The surface this binder covers is built mainly from two stretches of β-strand, where backbone available for pairing runs alongside hydrophobic side chains, with lysines and arginines in the nearby loops. It belongs to a bacterial DNA/pantothenate metabolism flavoprotein C-terminal domain-containing protein.

Target sequence: MKKILITAGPTREKIDPVRFISNFSTGRLGYLLAELAKKKGFGVILITGPTSLKPPKGIKIIYIESAKELKKEVLKYIGRVDCLIMAAAVGDYRPRKIERNKIKSKKKLLLSLVRNPDILKQAGKKKRKNQVFVGFALETENFLPNGLKKMTEKNLDFLVLNNPGFFGEAKERKMVKLIDKKGNLINLSSLSKKQIAKKILDEVENYLGK

Starting minibinder, 69 residues: MSDDPIELLFRIYVDDGNLLDVVLVTIDPRTGEVSWEIDEFVELELVGAKAKVYPNGDIELQLEMEPVQ

Binder strand 1 pairs with the target around F20 and S22, while binder strand 5 runs along target K107 to L113. Nothing here has been assayed: the structures and the effects on binding are all computed. Each step makes replacements in the parent sequence, the best design so far, and is judged against it.

## Step 1: D58I+E60L

Were the binder to take on D58I+E60L, the predicted result would be a large loss of binding. Binder D58 forms a salt bridge with target R96 and rests against V114, while binder E60 only grazes target L111. The variant cannot be placed reliably, so its contacts are unknown. Isoleucine cannot make the salt bridge, a plausible cause, though E60L may contribute.

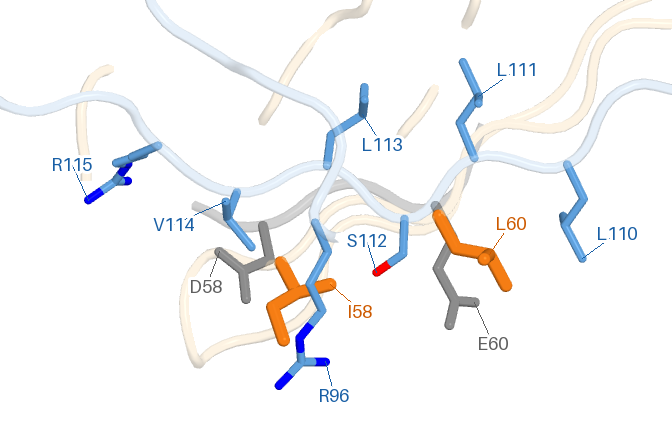
D58I+E60L near target R96, L111 and V114, with old side chains in gray, new ones in orange and target residues in blue. Throughout, dashed lines are the polar contacts of just the one model drawn; only those that persist from model to model count as bonds in the text.

## Step 2: E60D

In a word, the prediction for E60D is better. The glutamate's faint contact with target L111 gives way to a hydrogen bond with target S112. Aspartate keeps the charge on a shorter side chain, which may position it better for the serine. E60D enters the parent sequence.

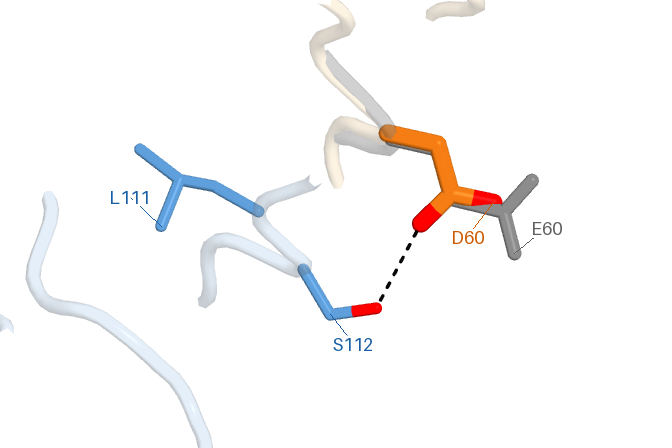
E60D beside target L111 and S112.

## Step 3: L8S+I59F

The expected effect of L8S+I59F is that binding gets much weaker. Binder L8 lies against target I21, whereas serine merely brushes target Y93. At binder position 59, phenylalanine still meets Y93 but loses isoleucine's packing and backbone hydrogen bond with target L113. The binder shifts, and its R11 takes over from L9 in pairing with target S22. Either size change could spoil the hydrophobic fit.

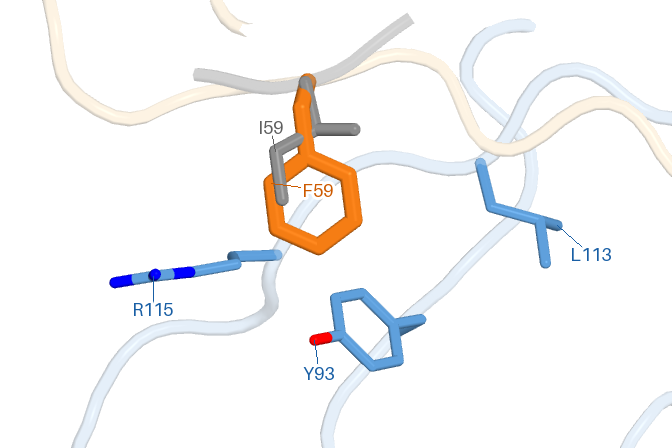
I59F with target Y93, L113 and R115.

## Step 4: R11E+I12F

Predicted affinity for the R11E+I12F variant goes up. Binder position 11 keeps its backbone bond to target F20 and now also contacts S22, while position 12 stays against target R19. An aromatic ring may suit that arginine, as may a more negative strand, but the contributions cannot be separated. Both replacements are kept, although binder D60 loses its bond to target S112.

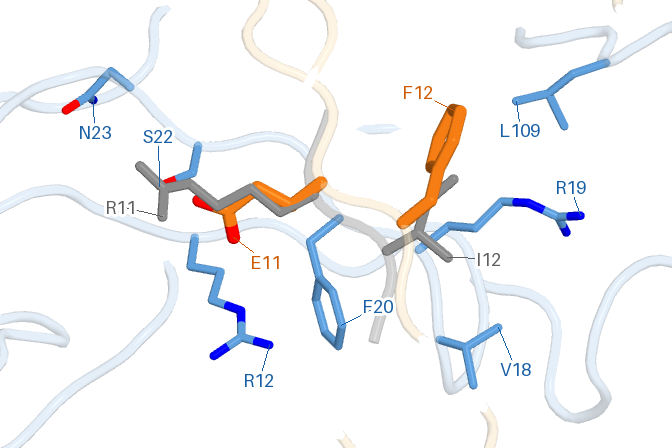
R11E+I12F near target R19, F20 and S22.

## Step 5: M1D

Modelled binding with M1D holds about level. Neither residue at this binder loop position has lasting contact with the target. Binder L24 and E37 lose contact with target F167 at no evident cost, and the parent sequence keeps M1.

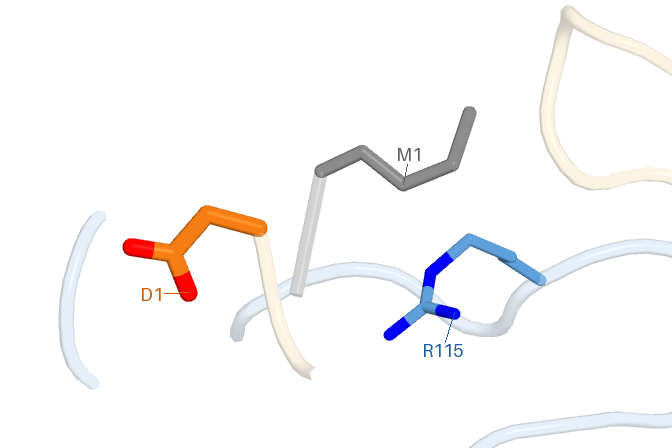
M1D shown with target R115.

## Step 6: V14D+E64N

V14D+E64N is predicted to leave the binder better able to bind the target. Binder loop position 14 only skims target V18, before and after. In strand 5, E64 rests on target K108, whereas asparagine just grazes K107 and K108. These contacts do not explain the gain. Both replacements carry forward.

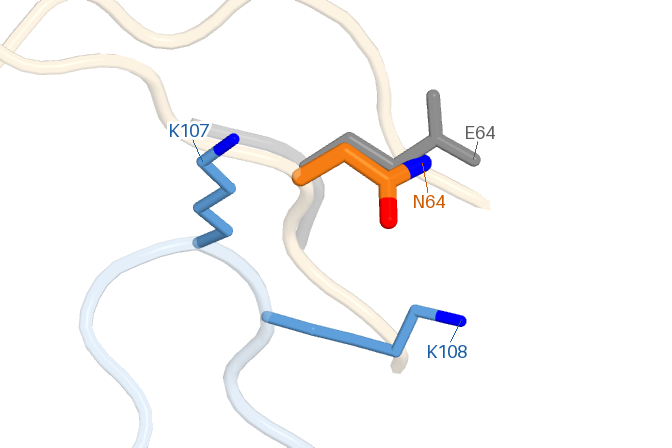
E64N beside target K107 and K108.

## Step 7: G57W+D58Y

Were the binder to adopt G57W+D58Y, computed binding would fall sharply. Binder G57 makes a backbone hydrogen bond to target Y93; tryptophan instead leans on target R115. Tyrosine at binder position 58 still meets target V114 but gives up the R96 salt bridge. Elsewhere, binder L61 leaves target L113, while binder D60 regains target S112. The added bulk seems a poor substitute for the lost polar bonds.

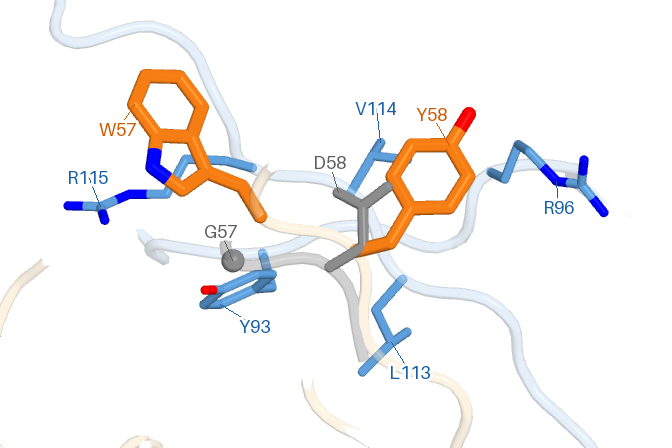
G57W+D58Y near target Y93, R96, V114 and R115.

## Step 8: E7I+Y13V

Summed up in a word, the prediction for E7I+Y13V is neutral. Binder position 7 has no stable target contact either way. Valine at position 13 preserves tyrosine's backbone bond to target V18 and its packing against V18 and F20. Binder L8 trades target I21 for Y93, and neither replacement is kept.

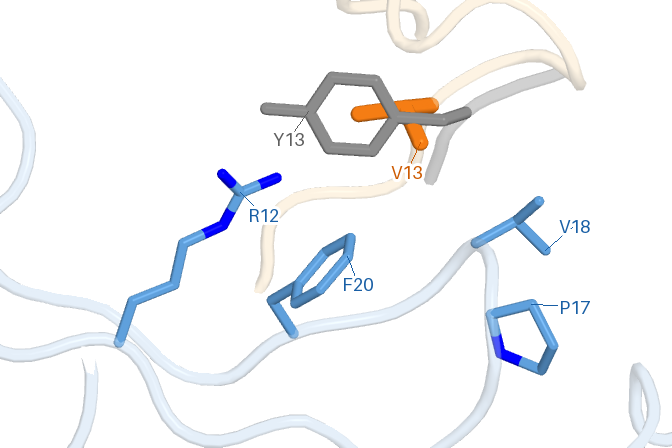
Y13V near target V18 and F20.

## Step 9: L9R+L63Q

The modelled effect of L9R+L63Q is far weaker binding. Binder L9 pairs with target S22 and lies against S22, N23 and F24, while binder L63 both pairs and packs with target L109. No dependable arrangement emerges for the variant. Polar side chains probably suit these leucine sites poorly, though either replacement could dominate.

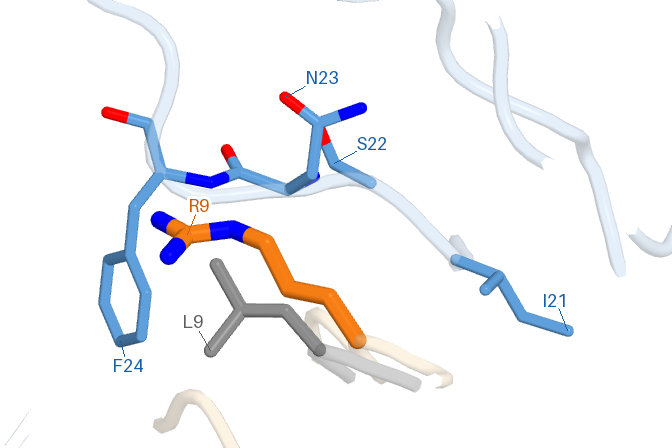
L9R with target S22, N23 and F24.

## Step 10: F41A+N64W

Predicted affinity rises with F41A+N64W. Binder position 41, in strand 3, makes no persistent target contact before or after. Tryptophan at position 64 settles against target K108, which asparagine hardly reaches, and its broad ring plausibly covers the lysine's hydrocarbon stem. Binder L44 gains contact with target K106, and binder E66 a salt bridge with target K107, while binder Q62 and M65 lose target K108 and L109, respectively. The credit belongs to the pair, and both join the parent sequence.

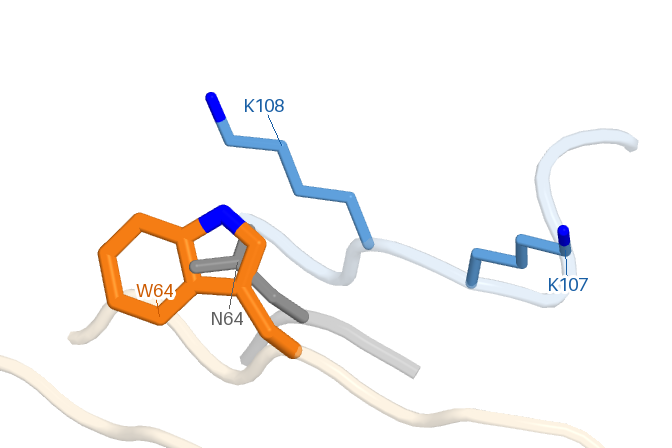
N64W beside target K107 and K108.

## Step 11: Y13W+Q62L

Binding with Y13W+Q62L is expected to hold roughly steady. Binder W13 keeps the backbone bond to target V18 and the contacts with V18 and F20. Binder L62 sits on target L110 as glutamine does, so extra hydrophobicity appears to add little. The parent sequence stands.

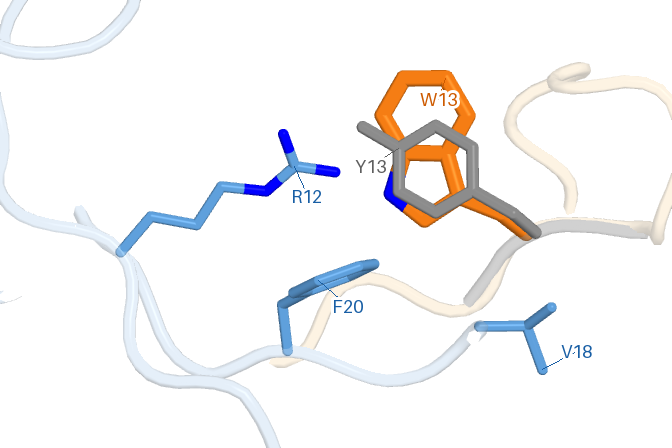
Y13W near target R12, V18 and F20.

## Step 12: Y13H+L24N

Y13H+L24N is predicted to leave the binder about as able to bind as before. Histidine maintains tyrosine's interactions with target V18 and F20. In binder strand 2, asparagine scarcely reaches target F24, which L24 lies against, suggesting that this contact is secondary. Neither replacement carries forward.

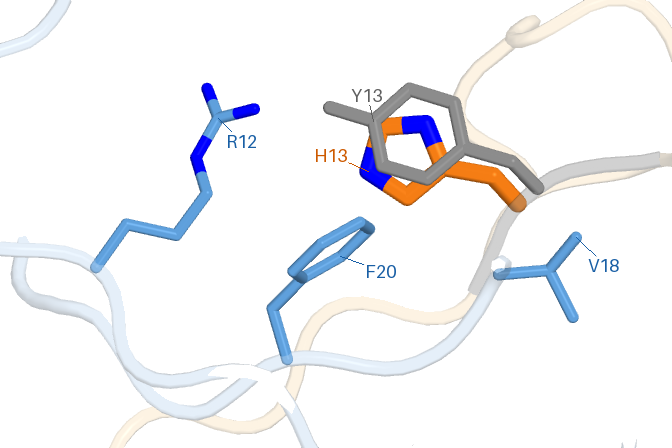
Y13H near target R12, V18 and F20.

## Step 13: L9D+W64D

Were the binder to carry L9D+W64D, the expected result would be a loss of binding. Binder D9 retains the backbone bond to target S22 and contact with N23 and F24, but no longer packs against S22. Binder D64 only brushes target K107 and K108, and the contacts of binder L44 and E66 with target K106 and K107 disappear. Reduced packing at either site may be responsible; a negative charge near the lysines does not rescue the pair.

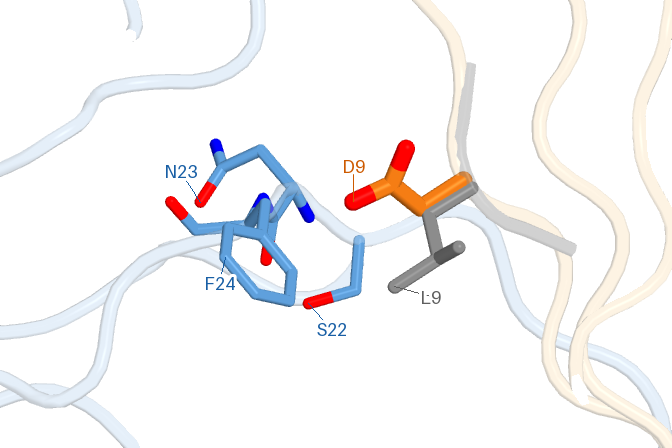
L9D beside target S22, N23 and F24.

## Step 14: L9P

The one-word forecast for L9P is worse. Proline keeps a backbone bond to target S22 and touches S22 and F24, but loses N23. Among other rearrangements, binder L8 swaps target I21 for Y93, and binder F12 and L44 lose target L109 and K106, respectively. Proline lacks a backbone NH and restricts the chain, which probably strains this paired strand.

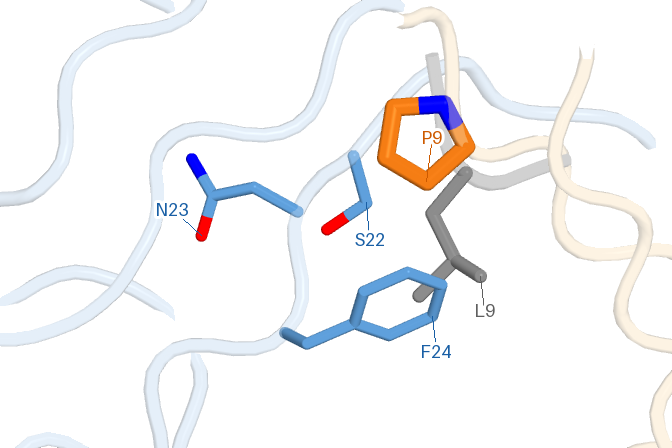
L9P beside target S22, N23 and F24.

## Step 15: E7D+L63E

The computed effect of E7D+L63E is that binding weakens greatly. Binder E7 has only glancing contact with target P164, whereas binder L63 pairs and packs with target L109. The variant's placement is too uncertain to give contacts. A charge against L109 is the likelier culprit, consistent with step 9, though position 63 is never changed alone.

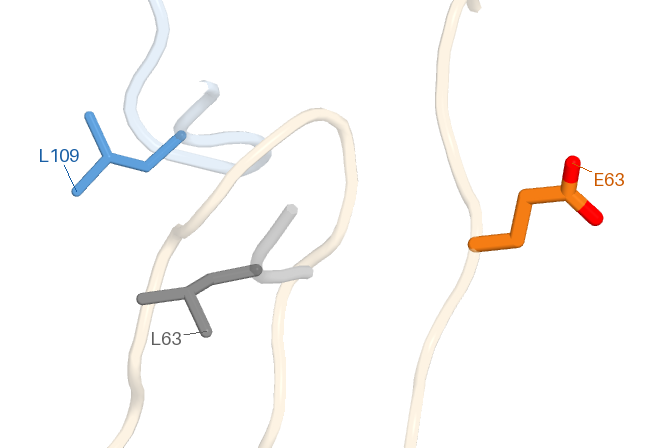
L63E with target L109.

## Step 16: Y13F+N18E

Predicted affinity for Y13F+N18E stays about the same. Phenylalanine reproduces tyrosine's interactions with target V18 and F20, so the hydroxyl appears dispensable. Binder loop position 18 has no sustained target contact in either form. Neither replacement is kept.

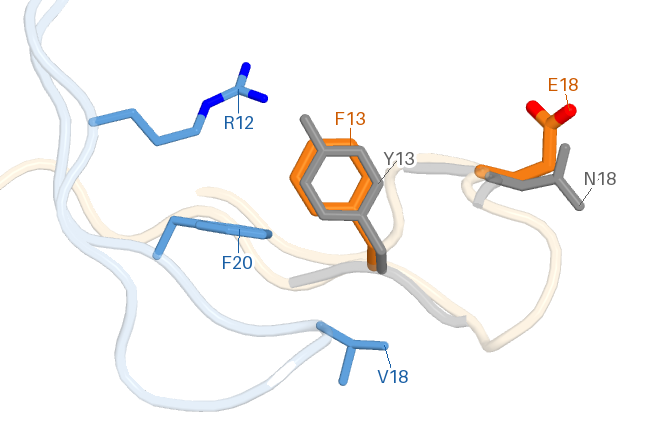
Y13F+N18E with target R12, V18 and F20.

## What this target wants

The best design is the variant from step 10, predicted to bind far better than the start, with a confidently modelled interface. Relative to the start, it carries R11E+I12F+V14D+F41A+E60D+E64W.

Final sequence: MSDDPIELLFEFYDDDGNLLDVVLVTIDPRTGEVSWEIDEAVELELVGAKAKVYPNGDIDLQLWMEPVQ

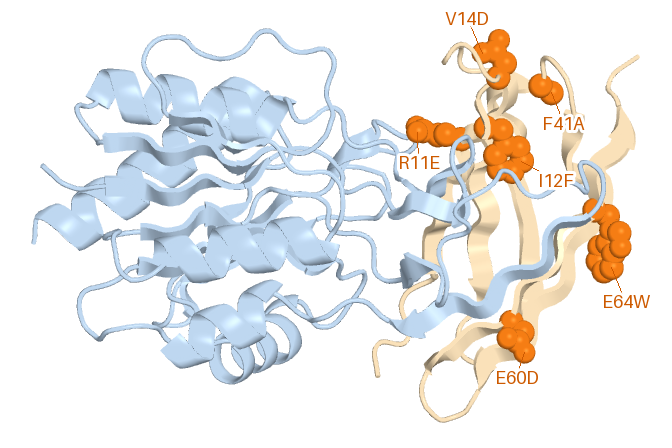
The final complex, with the target in pale blue, the binder in pale orange and side chains that differ from the start as orange spheres.

The predictions favor backbone pairing along both binder strands: positions 9, 11 and 13 with target S22, F20 and V18, and positions 59, 61, 63 and 65 with target L113, L111, L109 and K107. They favor keeping hydrophobic side chains at binder L8, L9, I59 and L63, along with G57 beside target Y93 and D58 opposite target R96. Binder F10 and L61 also pack against the target but are not varied.

Aspartate is preferred to glutamate at binder position 60, although its hydrogen bond does not persist. Aromatic binder residues F12 and W64, against target R19 and K108, belong to favored pairs of replacements, as do E11, D14 and A41. Binder position 13 accepts valine and every aromatic tried.

The predictions argue against proline at binder position 9. On the evidence of paired replacements, they also discourage charge at 9, polar side chains at 63, a small polar residue at 8 combined with a larger one at 59, and bulky residues in place of G57 and D58.